Nanobody variants against a Fluviicola DUF4252 domain-containing protein

The target is a DUF4252 domain-containing protein from Fluviicola.

Target sequence: MKKLIMMFVLSLASSFAFSQNSASISESQLKTGKSNGVYEFSVPESITAEKVDAVKGYYKDYFTVAFNESTDVLKVTLLKNEDSNLNVVNRLLVALDLRTISVGGENMTFQDMKDRYLK

Starting nanobody binder, numbered sequentially along its chain: QWQLVESGGGLVQAGGSLRLSCTASGFTFRIVDNAWYRQTAGNEREWVAFIYPDGFTIYAKSVKGRFTISRDNAKNTVYLQMNSLKPEDTAVYYCATFVWDSDQGVPREYWGQGTPVTVSS

Here is the predicted structure of the unmutated complex.
């Protein structure tokens, strides 16, 4: 009964199955990220160092990516702490099939995360 | 209205090959991200392959070396060439398109209805 977790995903396309693949980040880490441009996401075990290494260089003009596979932490450091670079972080997350952000156990879109915690 | 239509699925023997196609109407692929996903009954949709606008590609570990994603911009079509197929590759295959707007942190997402692939032993 209480093991059924309803994932709330805002979507315009009702015919598609939604993934539970989320990148998790705490409210305190979001506050730190707004201040210094460093965001640490916890990611599912399906995210491997090989997968991250394959994609991270594509974004080298926007941010650097470090991945600790033993802790499953994806660390993103913006080259400039500005909204245009931050928005490209979600493009990385989508390429990794990380379709929602979990903050304090609540799933939301990347835009909802920005609106609620980074404004 | 933007739509994606997959085709090319079917029944194939293990070790065989299939090529899936995903054709878009209402937009062009050259400025968007494209991906293939697959799903078996009762399971989560699994990412398979991804292609960036400049043609850079990434693959799931389970398909790397066997599957190839490609795009023909003149035909507005994304392909998934599947070689050395295994029974584990049996799934419904979906193509996806992610359209990025620079002033928002989320893409517009477009998904096909799926094309079933069955790999018999």
């Amino acid at each position: 009964m209480k093991k059924l977790i309803m994932m709330f995903v805002l979507s315009l396309a009702s015919s598609f199955a939604f993934s539970q693949n989320s990148a998790s980040i705490s409210e305190s880490q979001l506050k730190t990220g707004k201040s210094n441009g460093v965001y640490e996401f916890s990611v599912p075990e399906s995210i491997t160092a090989e997968k991250v290494d394959a994609v991270k260089g594509y974004y080298k003009d926007y941010f650097t990516v470090a991945f600790n596979e033993s802790t499953d932490v994806l660390k993103v450091t913006l080259l400039k702490n500005e909204d245009s670079n931050l928005n490209v972080v979600n493009r990385l997350l989508v390429a990794l099939d990380l379709r929602t952000i979990s903050v304090g156990g609540e799933n939301m879109t990347f835009q909802d995360m920005k609106d609620r915690y980074l404004k | 209205q933007w739509q994606l239509v997959e085709s090319g699925g079917g029944l194939v023997q293990a070790g065989g090959s299939l090529r899936l196609s995903c054709t878009a109407s209402g937009f062009t692929f050259r400025i968007v991200d494209n991906a293939w996903y697959r799903q078996t009954a009762g399971n989560e949709r699994e990412w398979v392959a991804f292609i960036y606008p400049d043609g850079f590609t990434i693959y799931a570990k389970s398909v790397k070396g066997r599957f190839t994603i490609s795009r023909d911009n003149a035909k507005n079509t994304v392909y998934l060439q599947m070689n050395s197929l295994k029974p584990e590759d049996t799934a419904v295959y979906y193509c996806a398109t992610f359209v990025w707007d620079s002033d928002q942190g989320v893409p517009r997402e477009y998904w096909g209805q799926g094309t079933p692939v069955t790999v018999s032993s």

All structures and outcomes here are computed predictions, and none is measured in an experiment.

Trial 1. V106D ranks far higher than the starting design and becomes the running best. In the binder's CDR3, valine rests against target Q111. Aspartate keeps that contact, packs against and hydrogen bonds to target T109, and bonds to the backbone of F110 and Q111. These two residues begin a helix, where exposed amide groups probably favor a small, negatively charged partner. The backbone of binder G105 also gains a bond to target N87.

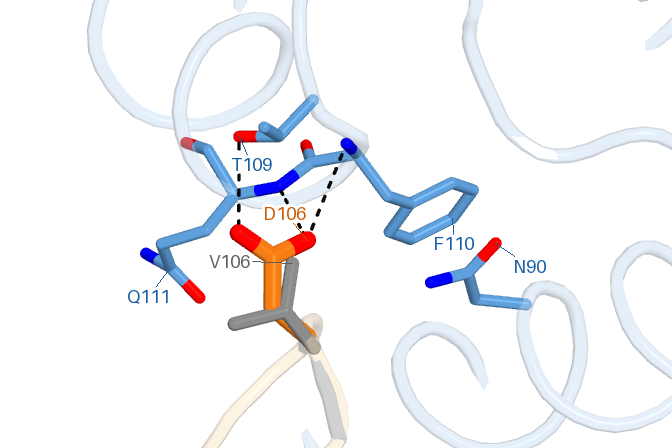
V106D beside target N90, T109, F110 and Q111, with the old side chain in gray, the new one in orange and target residues in blue. Here and below, any dashes link polar atoms that lie close in one sampled model; only those that persist from model to model count as bonds in the text.

Trial 2. D106F ranks far lower than the running best and is dropped. The phenyl ring lies against target T109 but cannot supply the hydrogen bonds of aspartate, a likely cause of the fall. The binder also shifts, and its W47, F56 and S102 lose contacts with target D97, A54 and N87, respectively.

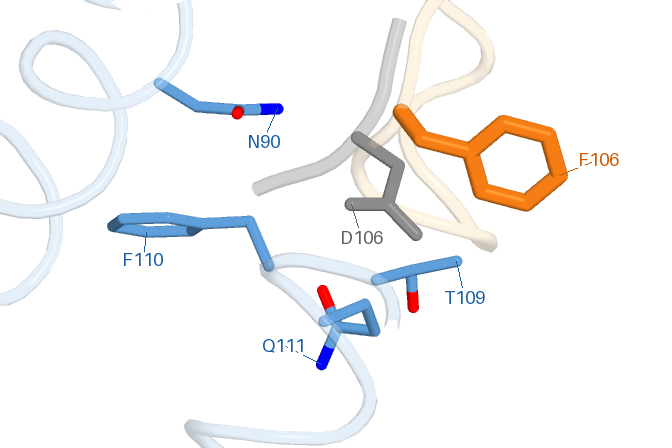
D106F with target N90, T109, F110 and Q111.

Trial 3. Y52E leaves the rank about the same and is not kept. In CDR2, tyrosine packs against target Y58 and Y59 and hydrogen bonds to Y59. Glutamate preserves the Y58 contact and the bond to Y59, while binder F50 gains contact with target V94. An aromatic ring thus seems dispensable at position 52.

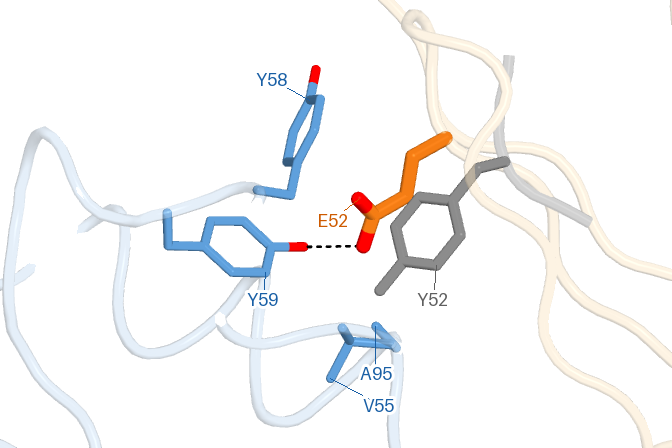
Y52E among target V55, Y58, Y59 and A95.

Trial 4. With Q104R, the design ranks about level with the running best, which stands. Glutamine and arginine at this CDR3 position both only graze target N87 and Q111, so the added charge appears to find no partner.

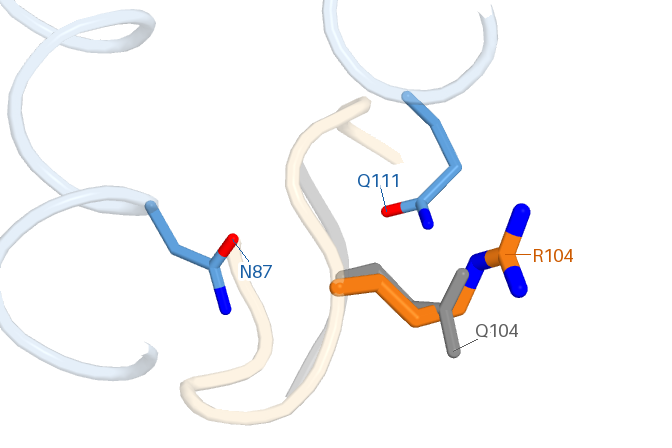
Q104R near target N87 and Q111.

Trial 5. F50Y makes little difference to the rank and is not carried forward. The CDR2 phenylalanine sits against target A95, and tyrosine covers both V94 and A95. Either ring seems to suit this nonpolar stretch of helix, and the added hydroxyl forms no hydrogen bond to the target.

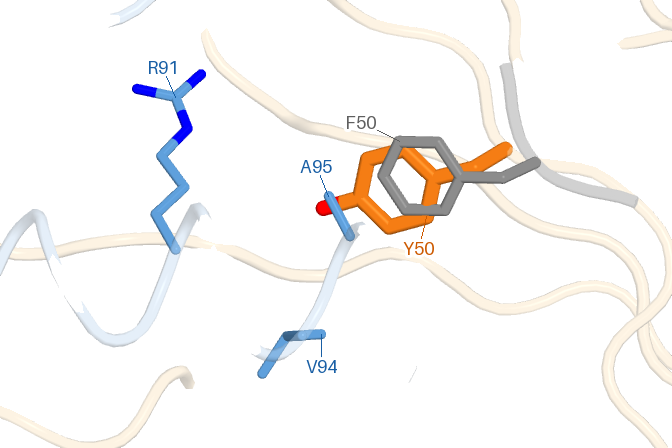
F50Y with target R91, V94 and A95.

Trial 6. D33T ranks far lower, so aspartate stays. This CDR1 residue forms a salt bridge with target R91, whereas the neutral threonine has no consistent contact with the target. Losing the charge pair is the likeliest cause, although binder R45, F56 and S102 also lose contacts with target F18, A54 and N87, respectively.

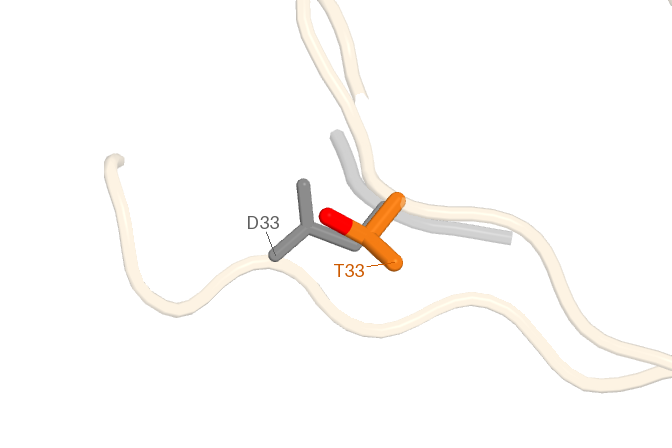
D33T, with the old binder laid onto the new pose and no target residue near enough to draw.

Trial 7. F56M ranks higher and joins V106D in the running best. In the preceding design, this CDR2 phenylalanine packs against target A54, while methionine reaches A54, V55 and Y58. A flexible nonpolar chain may follow the helix surface more closely than a rigid ring. Binder Y52 also gains contact with target A95.

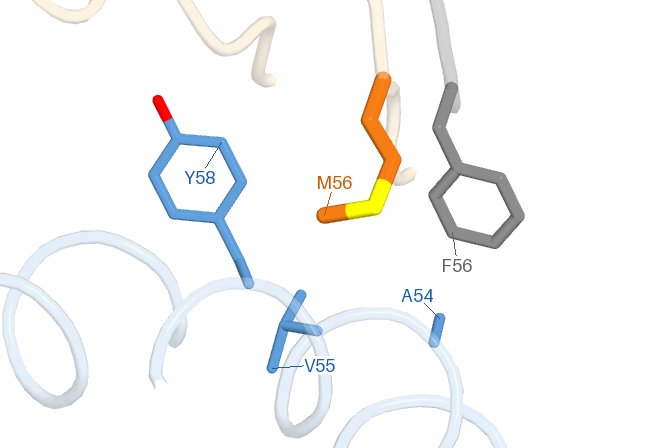
F56M beside target A54, V55 and Y58.

Trial 8. Y52F+G105T ranks lower, and neither mutation is kept. Without its hydroxyl, binder residue 52 loses the hydrogen bond to target Y59. It also leaves V55 but still lies against Y58, Y59 and A95. In CDR3, the G105 backbone bonds to target N87, N90 and Q111, whereas threonine bonds to the latter two and only packs against N87. Despite some new contacts elsewhere, binder D33 loses its salt bridge to target R91, and binder M56 leaves target A54 and V55. These losses may explain the result, but cannot be assigned to either mutation alone.

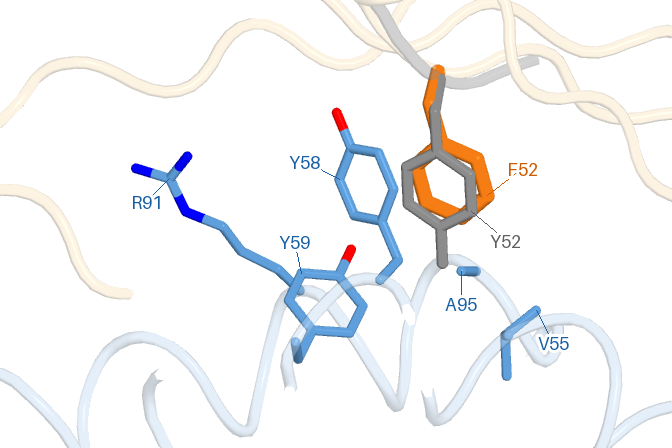
Y52F among target V55, Y58, Y59, R91 and A95.

Trial 9. The pair Y52N+P107F ranks lower than the running best and is set aside. Asparagine gives up the packing and hydrogen bond of tyrosine and only brushes target Y58 and Y59. In CDR3, proline scarcely reaches target N90, while phenylalanine settles against V94 and R99. Backbone bonds from binder S102 and G105 to target N87 disappear as one from binder D103 forms. This suggests a rearranged loop, though the two mutations' effects are not separated.

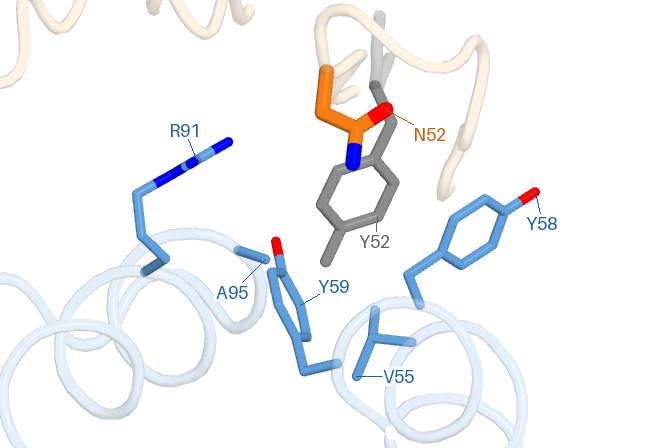
Y52N with target V55, Y58, Y59, R91 and A95.

Trial 10. F29D+Y52N ranks higher, and both mutations enter the running best. Position 29 in CDR1 has no lasting target contact with either side chain. N52 again gives up the tyrosine's interactions, lying just within reach of target Y58, Y59 and R91. Binder Y37, F50 and M56 gain packing against target D97, V94 and Y59, respectively, while M56 leaves target A54. The contacts do not clearly explain the gain. Comparison with trial 9 suggests that the outcome with Y52N depends on the accompanying mutation.

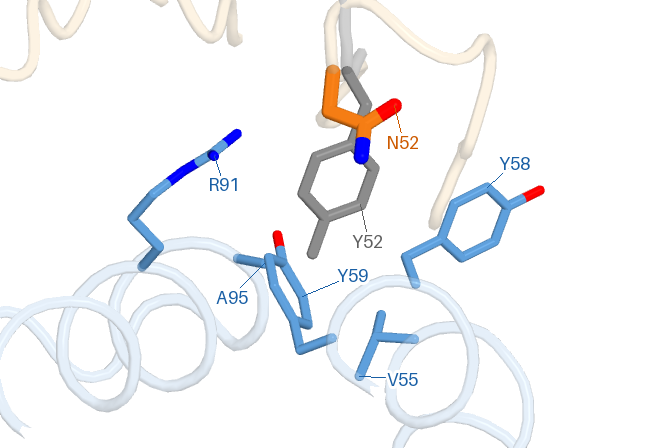
Y52N beside target V55, Y58, Y59, R91 and A95.

Trial 11. With G105H, the design ranks lower, and glycine remains. Glycine bonds through its backbone to target N90 and Q111. Histidine keeps the N90 bond and both packs against and hydrogen bonds to N87 and Q111, so these contacts do not account for the decline. The loop may favor a backbone shape that glycine adopts most easily, which would also fit trial 8.

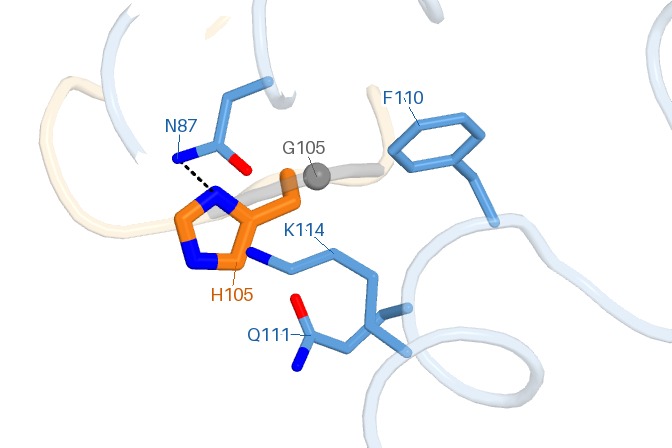
G105H near target N87, F110, Q111 and K114.

Trial 12. I31E ranks about the same as the running best and is not adopted. The CDR1 isoleucine packs against target R91, and glutamate replaces that contact with a salt bridge. Because R91 already pairs with binder D33, another acid may add little. Elsewhere, binder W111 gains packing on target R99, while binder F50 and M56 lose it on target V94 and Y59.

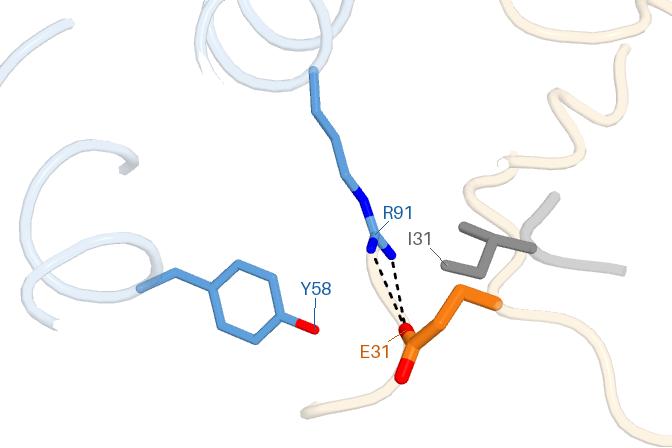
I31E with target Y58 and R91.

Trial 13. After I31V, the rank is essentially unchanged, and isoleucine is retained. The shorter valine only skims target R91, where isoleucine packs against it. Together with trial 12, this suggests that the packing at position 31 contributes little.

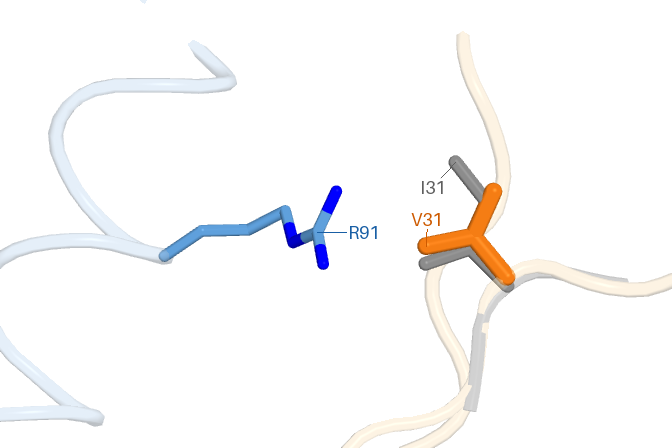
I31V beside target R91.

Trial 14. Q104S ranks on a par with the running best, which stays in place. Serine, like glutamine, makes only glancing contact with target N87 and Q111. With long, short, charged and neutral side chains ranking alike, position 104 appears peripheral.

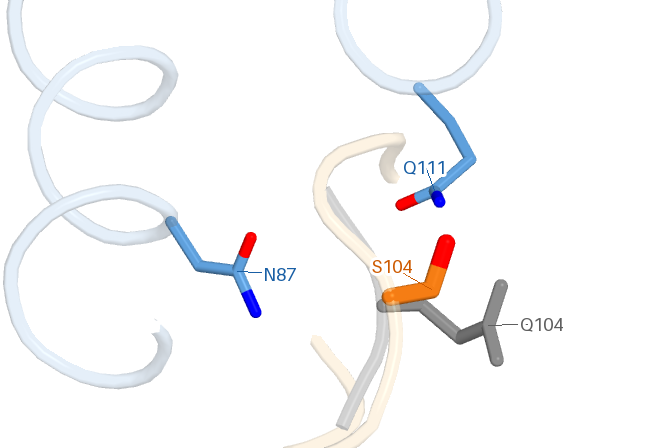
Q104S near target N87 and Q111.

Trial 15. D106L ranks far lower and is discarded. Leucine still packs against target T109 and Q111 but loses the hydrogen bonds to T109 and the backbone of F110 and Q111. Binder M56 also comes away from target Y58 and Y59. Since leucine branches much as aspartate does, the result points to polar chemistry mattering more here than shape.

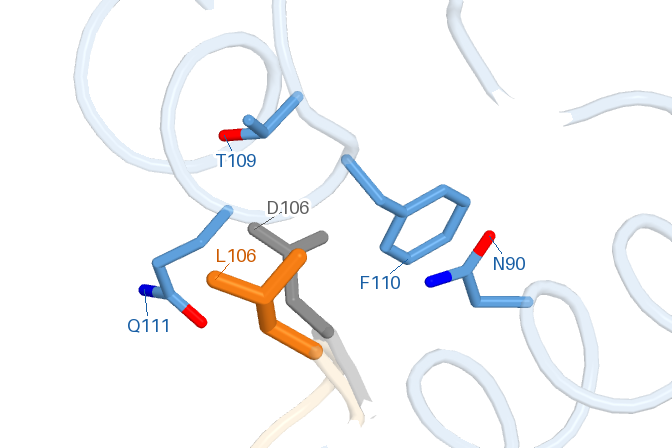
D106L with target N90, T109, F110 and Q111.

Trial 16. D106V, a return to the starting residue, ranks lower and is not kept. Valine rests against target F110 and Q111 without any of aspartate's hydrogen bonds. The difference is smaller than in trial 1, but the preference for aspartate holds after the intervening changes to CDR1 and CDR2.

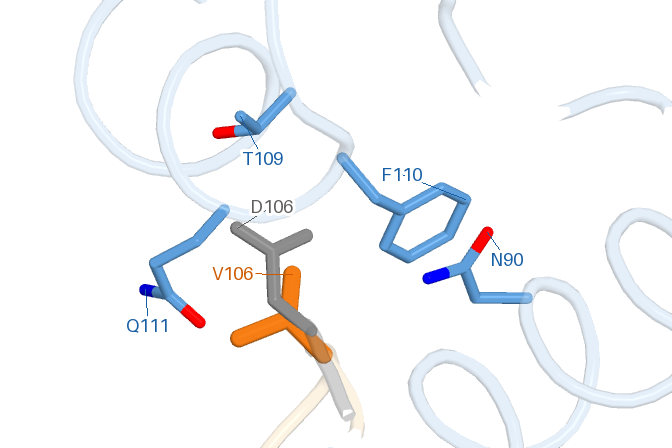
D106V beside target N90, T109, F110 and Q111.

Trial 17. W100R places the design far lower in rank, so tryptophan stays. Its broad ring system in CDR3 lies across target N90, R91 and V94. The arginine variant cannot be placed reliably on the target, which leaves its contacts unknown. Lost packing and a positive charge near target R91 are plausible causes.

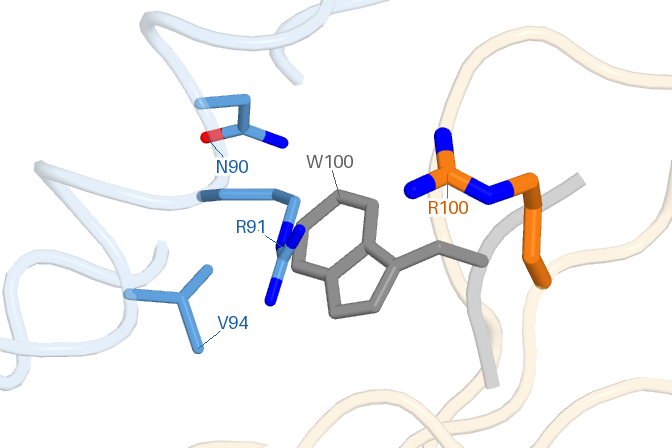
W100R, with the variant laid onto the earlier design's pose, beside target N90, R91 and V94.

Trial 18. N52F+F98L ranks lower, leaving the running best unchanged. Phenylalanine at 52 packs against target Y58, Y59 and A95, where asparagine hardly engages the target. In CDR3, F98 covers target V94 and R99, but leucine only grazes V94. Binder D33 loses its salt bridge to target R91, and binder Y37 its hydrogen bond and packing with target D97. Neither mutation is isolated, although both variants carrying F52 lack that salt bridge, hinting that this residue disturbs it.

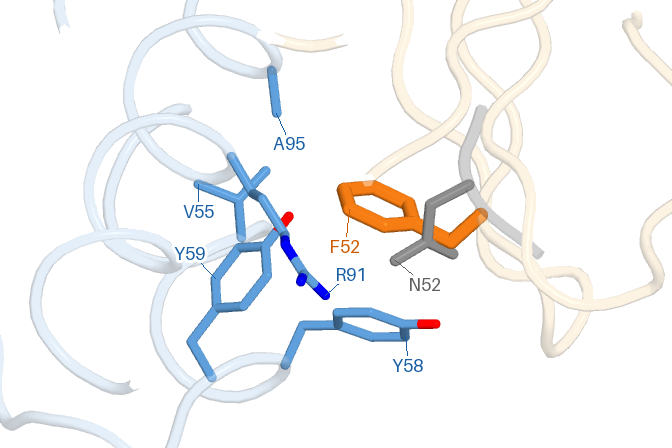
N52F among target V55, Y58, Y59, R91 and A95.

The best design overall is that of trial 10, which carries F29D+Y52N+F56M+V106D. It ranks far higher than the start, and its interface is predicted with confidence.

Final sequence: QWQLVESGGGLVQAGGSLRLSCTASGFTDRIVDNAWYRQTAGNEREWVAFINPDGMTIYAKSVKGRFTISRDNAKNTVYLQMNSLKPEDTAVYYCATFVWDSDQGDPREYWGQGTPVTVSS

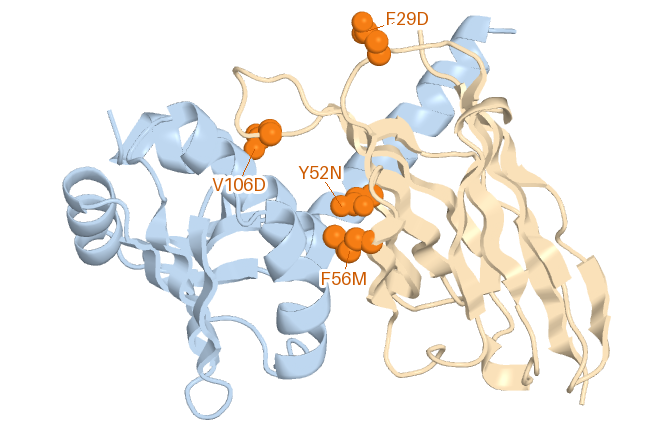
The whole final complex, with the target in pale blue, the binder in pale orange and the side chains that differ from the start as orange spheres.

Against this target, the predictions most clearly favor three binder residues: aspartate at 106 to hydrogen bond with target T109 and the helix backbone at F110 and Q111, aspartate at 33 to pair with target R91, and tryptophan at 100 to cover target N90, R91 and V94. They also favor flexible, nonpolar methionine at 56 against the target helix bearing V55 and Y58, and glycine at 105. Either phenylalanine or tyrosine serves at 50. Positions 31 and 104 tolerate the substitutions tried, and 52 can hold a polar residue without a ring.

The modelled interface also places binder F98 against target V94 and R99, binder Y37 and W47 against target D97, and binder K64 and E109 in salt bridges with target E50 and R99, though none of these is tested alone. The predictions disfavor nonpolar residues at 106, threonine in place of the acid at 33, arginine at 100 and histidine at 105. Combinations that break the salt bridge to target R91 also rank lower, even when they add packing elsewhere.